# Fitting a nanobody to a Micromonospora DUF952 protein

How can a binder cover a surface that mixes nonpolar patches with charged side chains? The site on this DUF952 domain-containing protein from Micromonospora presented leucines, prolines and aromatic rings beside an arginine and a lysine. Burying such a surface means displacing water without leaving polar groups short of partners.

Target sequence: MKLYHFTCSDAARLIERCGHLLPYPQVQLDGRKLVWFTDLEAPNRATLGLTSIRLHCDRMEYRVTVDVDAIRWVQYARQFTGRDRRRALSLNEAPGALPLHWLVLAEPVPVIAVERAR

Starting nanobody: QVQLQESGGGLVQTGGSLRLSCKASGRTSNIVLVAWSRQAPGKQREFVASILWGTSGPYYSGSVKGRFTVSRDNAKETVYLQMNDLKPEDSAVYYCAAVAEYYDGNNYYYKEYWGRGTQVTVSS

A model of the two together, with the target as the first chain:
């Protein structure tokens, strides 16, 4: 399944050189390391929420394309209970987010393309 | 903190084979993957193949898929690139890179460590 990841130039250069998207810790998930995807080819910024926790380079400069089987975020979030679930689901609350279009993996993911999004 | 040494390059005829080695030493416990890249004169460095330090299998660029095989010997901390059916366009300096993860208490980041490269020349 083709999936997309949007990121800034620094991260895109590392991905091009190593051929992989790399997981980063998500504070709302107690530091659990994930790679995030959307199945939307051209989302707007709000659709991705805060794109996990990459606040310091929060730009839609590059689109990374993969072809993998990933877990739908809404399904992945079902493993959490109590306080952990409330924290995880707080990601769904970002204005304009479309969490039904989010997918995750917990390991490095090989990429097939890295392209400037604008 | 991580040192990489490539070996196994050389001159080979079209259709021939070579096996490259990348030996990792130093603080290797933080490595998450090793990647092979190549750079021909006047060209940009390009991704060739990679292998994860975990359980996932190797990955290949379209230009080498089916001809090249990457593998890992955990006991020797060595990654291999078996190159078969070599073509003149495969001529390049081949580099291995290790991508290592770090956490300094506040920031989580990745660092690349590069070998010095080994020359592969494929003659017509």
């Amino acid at each position: 399944m083709k999936l997309y990841h949007f990121t800034c130039s620094d991260a895109a250069r590392l991905i091009e050189r190593c051929g992989h998207l790399l997981p980063y810790p998500q504070v709302q998930l107690d530091g659990r390391k994930l790679v995030w995807f959307t199945d939307l080819e051209a989302p707007n910024r709000a659709t991705l929420g805060l794109t996990s926790i990459r606040l310091h380079c929060d730009r839609m400069e590059y689109r990374v394309t993969v072809d993998v089987d990933a877990i739908r975020w809404v399904q992945y979030a079902r493993q959490f209970t109590g306080r952990d679930r409330r924290r995880a689901l707080s990601l769904n609350e970002a204005p304009g987010a479309l969490p039904l279009h989010w997918l995750v993996l917990a390991e490095p993911v090989p990429v097939i393309a890295v392209e400037r999004a604008r | 903190q991580v040192q990489l040494q490539e070996s196994g390059g050389g001159l080979v005829q079209t259709g021939g084979s070579l096996r490259l080695s990348c030996k990792a030493s130093g603080r290797t416990s933080n490595i998450v993957l090793v990647a092979w890249s190549r750079q021909a004169p006047g060209k940009q460095r390009e991704f060739v193949a990679s292998i994860l330090w975990g359980t996932s299998g190797p990955y290949y660029s379209g230009s080498v898929k089916g001809r090249f095989t990457v593998s890992r010997d955990n006991a020797k901390e060595t990654v291999y690139l078996q190159m078969n059916d070599l073509k003149p366009e495969d001529s390049a300096v081949y580099y291995c890179a290790a991508v290592a993860e770090y956490y300094d208490g506040n920031n989580y980041y990745y660092k690349e460590y590069w070998g010095r490269g080994t020359q592969v020349t494929v003659s017509s």

All structures and outcomes here came from computational prediction and may not reflect real binding. Numbering runs sequentially along each chain, and residues belong to the binder unless marked as the target's. Each mutant was built on the best design so far and compared with it, and changes were kept only when predicted binding improved.

## Ala35 to Asp and Tyr110 to Ser

Ala35 in CDR1 touched target Cys18. Tyr110 in CDR3 lay against target Leu22, Pro23 and Tyr24, hydrogen-bonding to the Pro23 backbone. The model estimated that these changes greatly diminished binding. No reliable pose emerged, perhaps because a charge was buried or a broad ring lost.

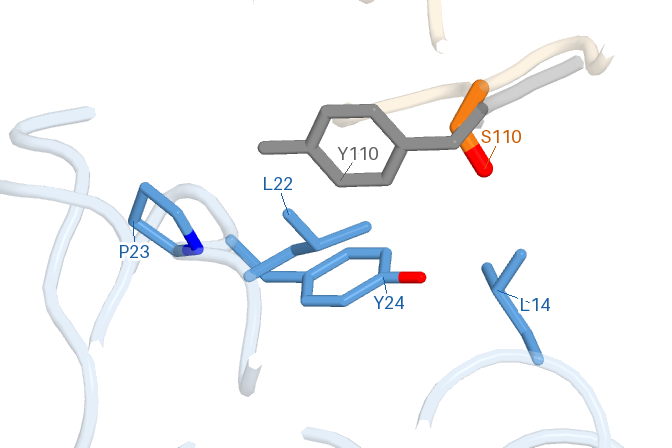
Tyr110 to Ser, overlaid on the earlier pose near target Leu22, Pro23 and Tyr24, with the old side chain gray, the new orange and the target blue. Throughout, dashed lines are the polar contacts of just the one model drawn; the description keeps to bonds found in a majority of the models.

## Leu52 to Glu and Tyr108 to Leu

Leu52 in CDR2 contacted target His20 and Pro108. Tyr108 in CDR3 covered target Tyr24, Pro25 and Lys33, hydrogen-bonding to the lysine. Predicted binding afterward was much weaker, and the pose uncertain. Glutamate, costly to strip of water, probably suited this largely nonpolar contact poorly.

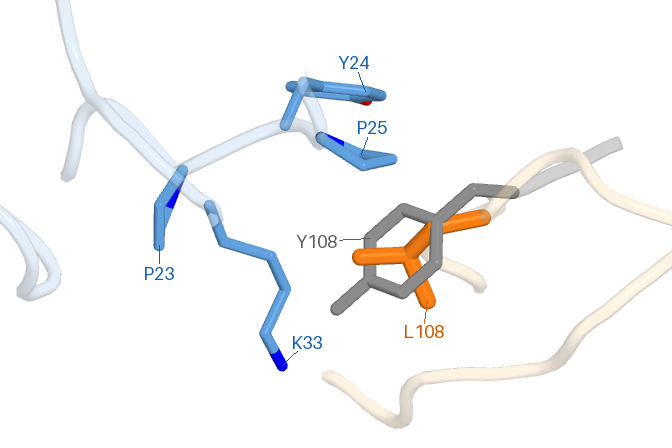
Tyr108 to Leu near target Tyr24, Pro25 and Lys33.

## Leu33 to Ser and Glu112 to Gly

Leu33 in CDR1 rested on target His20. Glu112 in CDR3 touched target Leu14 and formed a salt bridge with target Arg17. In predicted binding, this mutant was a large step backward. It lacked a trustworthy pose, and either truncation could have removed useful packing.

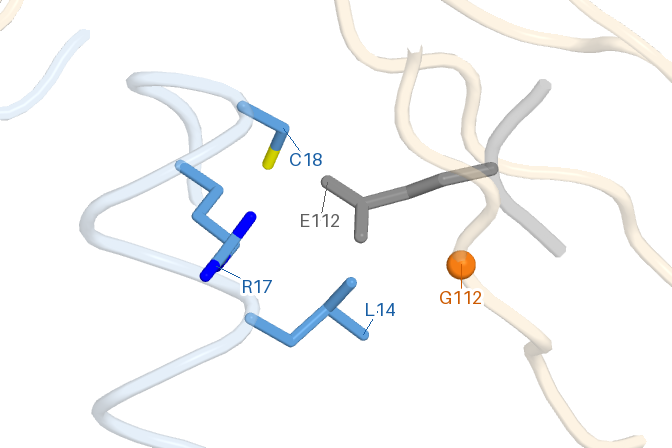
Glu112 to Gly near target Leu14, Arg17 and Cys18.

## Leu52 to Met and Tyr110 to Leu

Leu52 met target His20 and Pro108, while Tyr110 spanned target Leu22 through Tyr24. The computed effect on binding was a decrease. Met52 retained only target Pro108, and Leu110 touched target Leu14 and Leu22. Leucine cannot supply tyrosine's side-chain hydrogen bond, a plausible cost, although neighboring contacts shifted too.

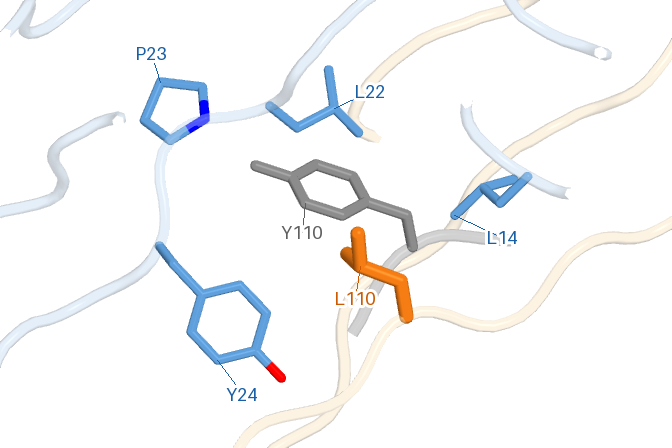
Tyr110 to Leu near target Leu14, Leu22, Pro23 and Tyr24.

## Leu33 to Tyr and Ser50 to Thr

Both old residues met target His20, Leu33 through packing and Ser50 in CDR2 through a hydrogen bond. Carrying these changes, the binder was predicted to bind far worse. The model could not place it confidently, possibly because added bulk crowded the histidine.

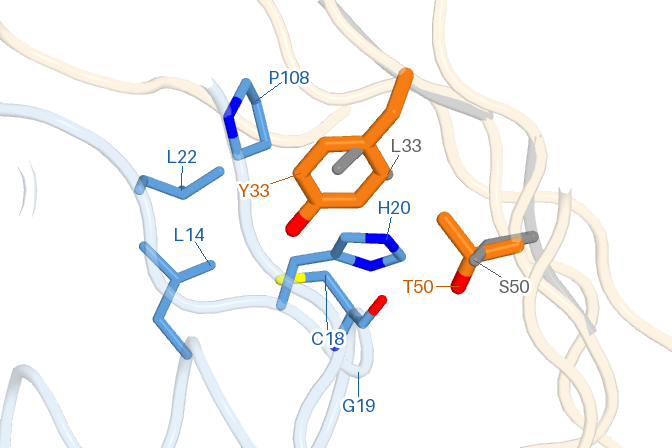
Leu33 to Tyr and Ser50 to Thr, overlaid on the earlier pose around target Cys18, His20 and Leu22.

## Leu52 to Ile and Glu112 to Met

Leu52 lay against target His20 and Pro108, and Glu112 paired with target Arg17. This mutant was expected to bind about as tightly as the best design so far. Ile52 preserved leucine's contacts, while Met112 touched target Leu14, Arg17 and Cys18. Nonpolar packing may have offset the missing salt bridge. Neither change was kept.

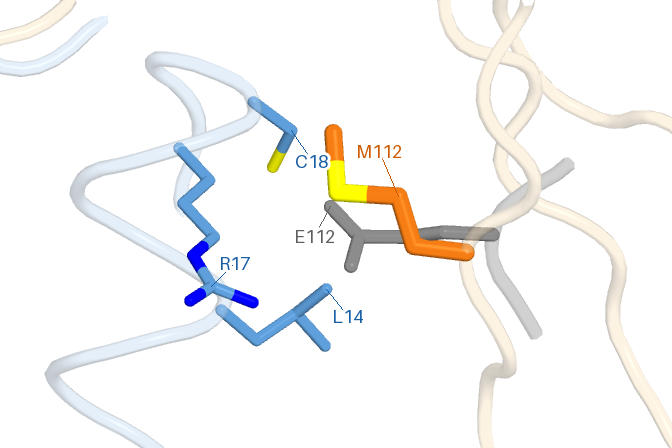
Glu112 to Met near target Leu14, Arg17 and Cys18.

## Leu33 to Ile and Ser50 to Arg

Leu33 and Ser50 both bordered target His20. The model estimated that replacing them sharply reduced binding. With no dependable pose, the cause remained open, but a long, charged arginine seemed hard to fit into a serine's space.

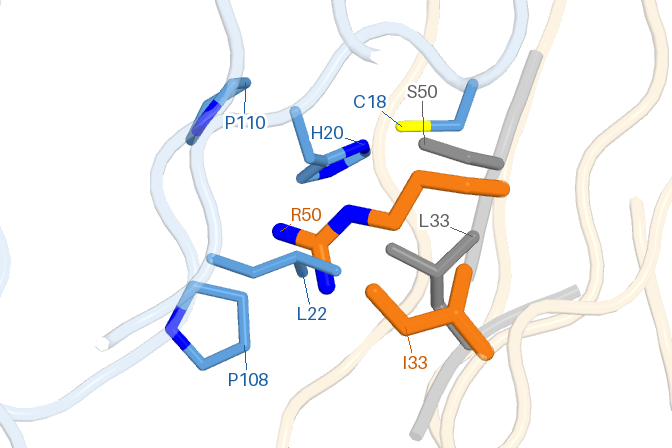
Leu33 to Ile and Ser50 to Arg near target Cys18, His20 and Leu22.

## Leu52 to Ile and Glu112 to Arg

Leu52 contacted target His20 and Pro108, and Glu112 faced target Arg17. Modelled binding afterward was far weaker, with no settled pose. Because Ile52 had been tolerated alongside Met112, this comparison singled out Arg112, which probably repelled the target's arginine.

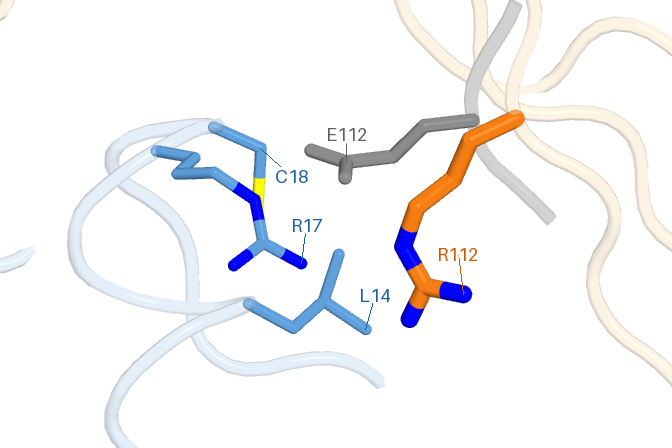
Glu112 to Arg, overlaid on the earlier pose near target Leu14 and Arg17.

## Leu52 to Phe and Ser56 to Thr

Leu52 touched target His20 and Pro108, while Ser56 in CDR2 hydrogen-bonded to target Glu107. In predicted binding, the pair was neither a gain nor a loss, and it was not kept. Phe52 held leucine's contacts, but Thr56 only grazed the target, and Ser50 lost its bond to target His20. Those hydrogen bonds were apparently dispensable in this mutant.

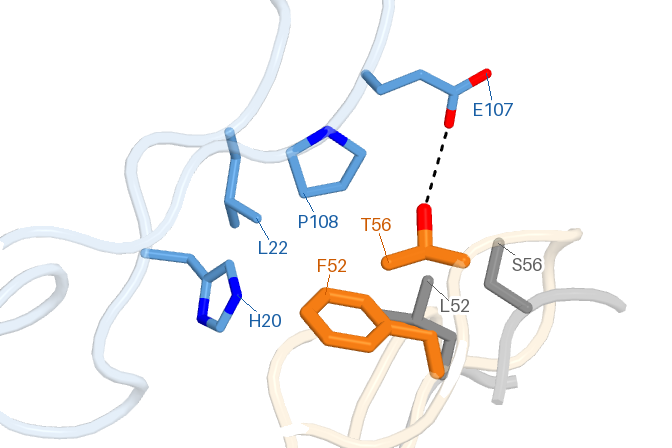
Leu52 to Phe and Ser56 to Thr near target His20, Glu107 and Pro108, with the old binder overlaid on the new pose.

## Thr55 to Ser and Tyr108 to Leu

Thr55 in CDR2 had no consistent target contact, whereas Tyr108 covered target Tyr24, Pro25 and Lys33. The computed effect on binding was an increase, and both changes were carried forward. Ser55 brushed target Glu107, and Leu108 retained only target Pro25. These sparse contacts did not explain the gain, but they cast further suspicion on Glu52 in the earlier Leu108 mutant.

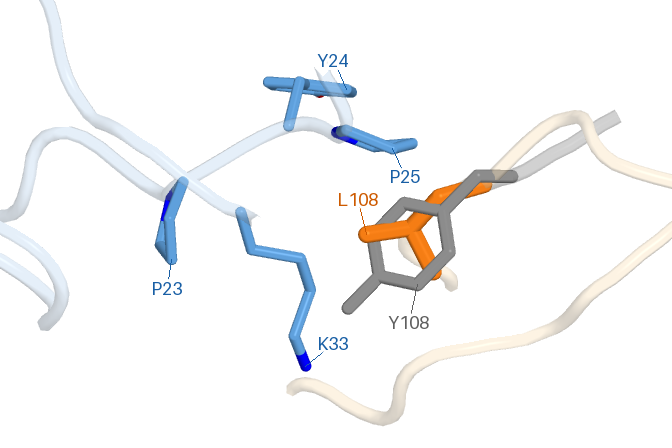
Tyr108 to Leu beside target Tyr24, Pro25 and Lys33.

## Leu108 to Trp and Tyr110 to Pro

Leu108 rested on target Pro25, and Tyr110 hydrogen-bonded to the backbone of target Pro23. With both replaced, the binder was predicted to bind much worse, and its placement was unreliable. Proline might have distorted CDR3 besides removing that bond, leaving tryptophan's role unresolved.

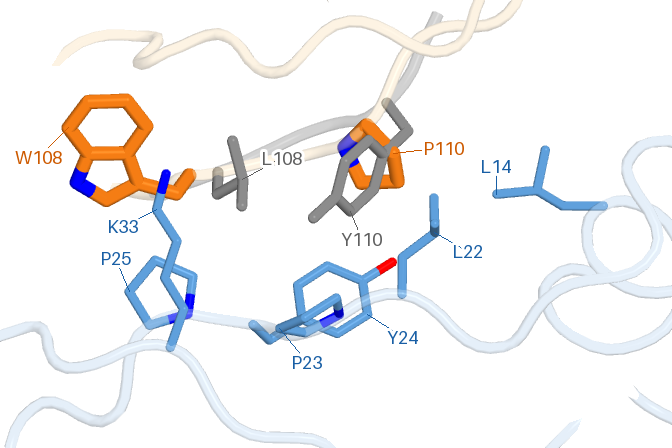
Leu108 to Trp and Tyr110 to Pro near target Leu22 through Pro25 and Lys33.

## Leu33 to Ser and Ala35 to Leu

Leu33 touched target His20, while Ala35 now just reached target Arg17 and Cys18. This mutant was expected to bind far more weakly. No convincing pose was found. Serine may have left a gap, or leucine may have overfilled alanine's space.

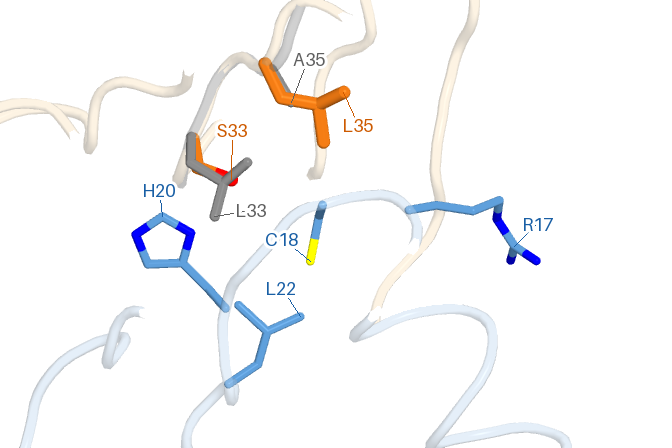
Leu33 to Ser and Ala35 to Leu, overlaid on the earlier pose near target Arg17, Cys18 and His20.

## Tyr59 to Ala and Tyr110 to Thr

Tyr59 in CDR2 contacted target His20 and Pro110 and hydrogen-bonded to the backbone of target Val111. Tyr110 similarly engaged target Leu22 through Tyr24. The model estimated that these changes severely weakened binding, and it offered no firm pose. Both replacements were probably too short to maintain those interactions.

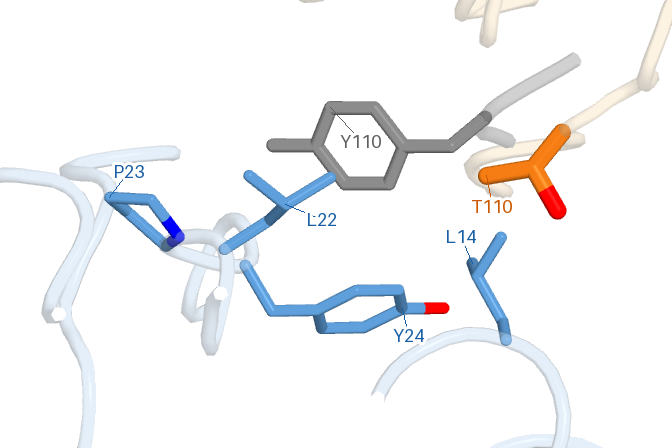
Tyr110 to Thr near target Leu22, Pro23 and Tyr24.

## Tyr59 to Leu and Glu112 to Ile

Tyr59 bonded to the backbone of target Val111, and Glu112 paired with target Arg17. Predicted binding afterward was weaker. Leu59 touched only target Pro110, while Ile112 still met target Leu14 and Arg17. Since the Met112 mutant had managed without a salt bridge, losing tyrosine seemed the likelier cost.

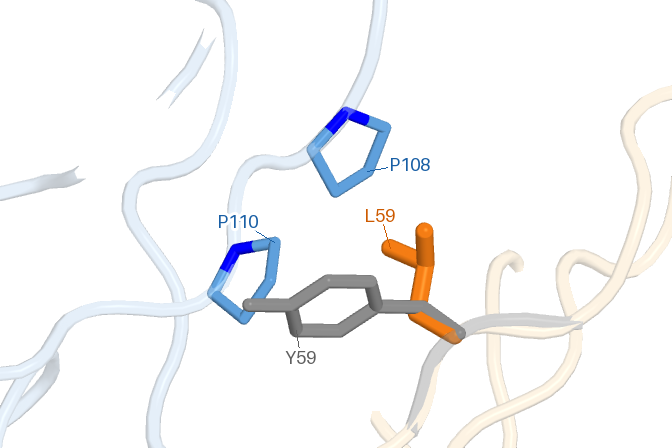
Tyr59 to Leu near target Pro108 and Pro110, with the old binder overlaid on the new pose.

## Val99 to Leu and Leu108 to Ile

Val99 in CDR3 lightly touched target Cys18 and Leu22, and Leu108 sat on target Pro25. In modelled binding, this mutant was a major step backward, with no credible pose. Extra length at 99 or altered branching at 108 might have spoiled the fit.

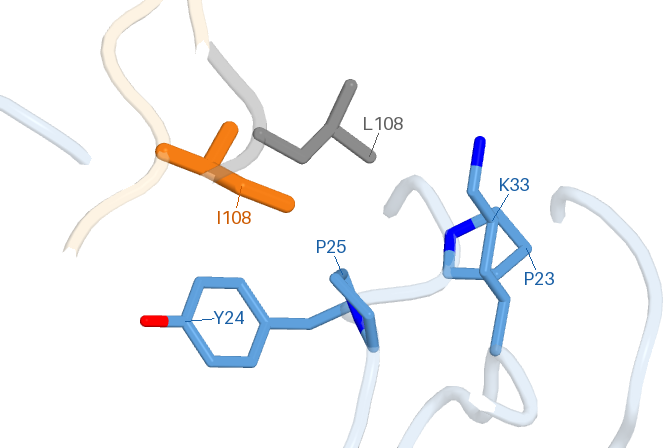
Leu108 to Ile near target Tyr24, Pro25 and Lys33.

## Asn30 to Ser and Gly57 to Ser

Neither Asn30 in CDR1 nor Gly57 in CDR2 made lasting contact with the target. The computed change in binding was an increase, so both serines were kept. Neither engaged the target steadily, and Tyr110 lost its packing against target Pro23. The contacts offered no explanation, though loop shape may have mattered.

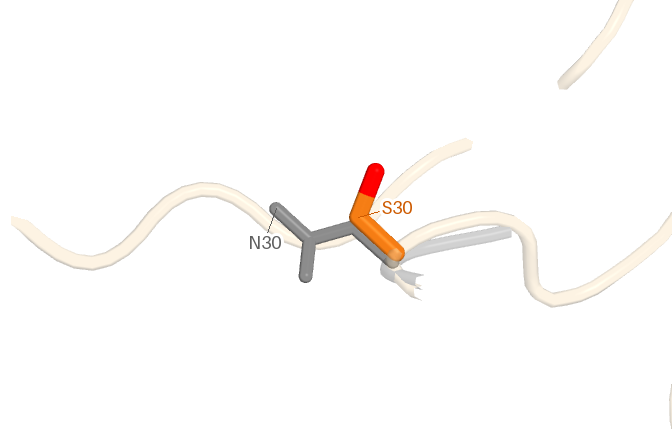
Asn30 to Ser, with no target residue close enough to draw.

## Val34 to Ile and Leu108 to Phe

Val34 in CDR1 had no regular target contact, and Leu108 touched only target Pro25. Carrying these changes, the binder was predicted to bind better, and both were retained. Ile34 made no steady contact either, but Phe108 covered target Tyr24, Pro25 and Lys33. Tyr110 regained its packing on target Pro23, and framework Trp114 on target Arg17. Broader coverage plausibly helped, although Ile34 could have contributed indirectly.

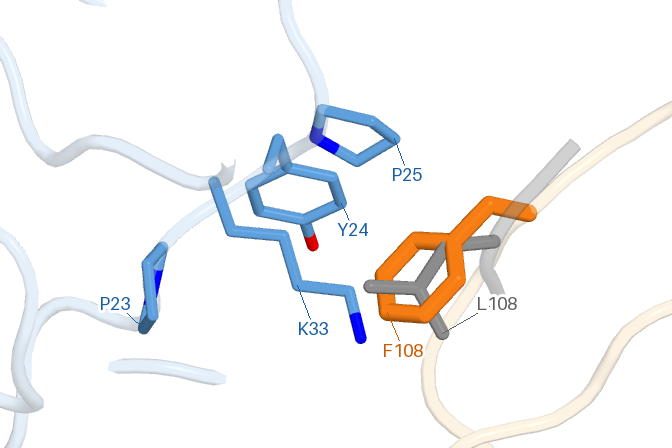
Leu108 to Phe near target Tyr24, Pro25 and Lys33.

## Phe108 to Asn and Tyr110 to Trp

Together, Phe108 and Tyr110 covered target Leu22 through Pro25 and Lys33. This mutant was expected to bind much more weakly. Trp110 preserved tyrosine's contacts, including the backbone hydrogen bond, whereas Asn108 merely skimmed target Lys33. Lost nonpolar packing at 108 was therefore the likelier cause.

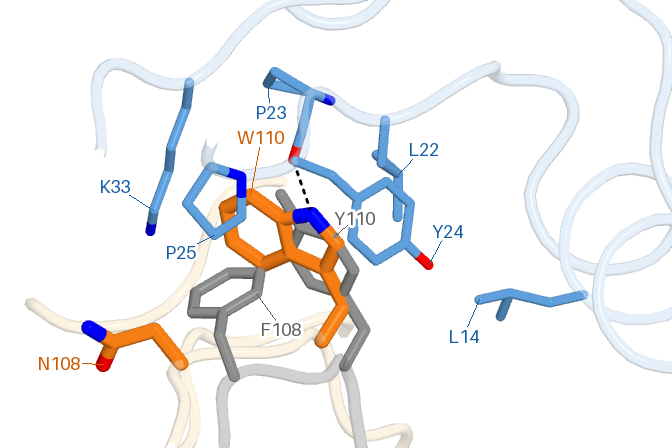
Phe108 to Asn and Tyr110 to Trp near target Leu22 through Pro25 and Lys33.

## What the predictions favored

The best design overall combined Asn30 to Ser, Val34 to Ile, Thr55 to Ser, Gly57 to Ser and Tyr108 to Phe. Its modelled interface was confident, and its predicted binding far exceeded the starting design's.

Final nanobody: QVQLQESGGGLVQTGGSLRLSCKASGRTSSIVLIAWSRQAPGKQREFVASILWGSSSPYYSGSVKGRFTVSRDNAKETVYLQMNDLKPEDSAVYYCAAVAEYYDGNNFYYKEYWGRGTQVTVSS

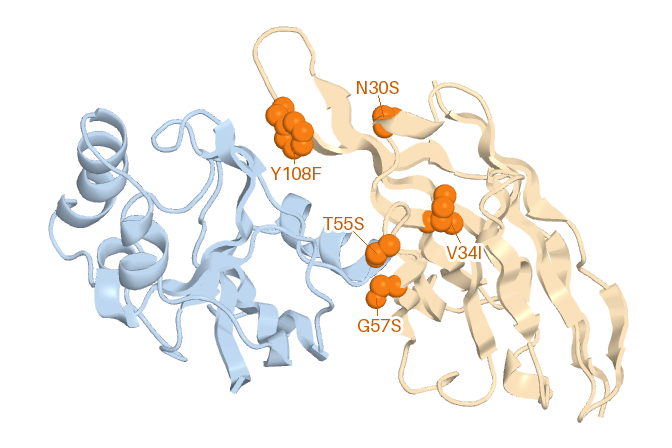
The final complex, with the target pale blue, the binder pale orange and changed side chains as orange spheres.

Because changes came in pairs, most preferences remained inferences. The predictions favored tyrosines at 59 and 110, each combining ring packing with a hydrogen bond to target backbone. They favored a nonpolar side chain at 108 over target Pro25, with phenylalanine in the best design, and leucine, isoleucine or phenylalanine at 52.

Around target Cys18 and His20, they favored retaining Leu33, small Ala35 and Ser50, and framework Phe47. The target's positive charges were met by Glu101 at Lys33 and by Glu112 and Trp114 at Arg17, although methionine appeared acceptable at 112. The predictions argued against positive charge at 112, acids at 35 or 52, added bulk at 35 or 50, asparagine at 108, and shortening either tyrosine.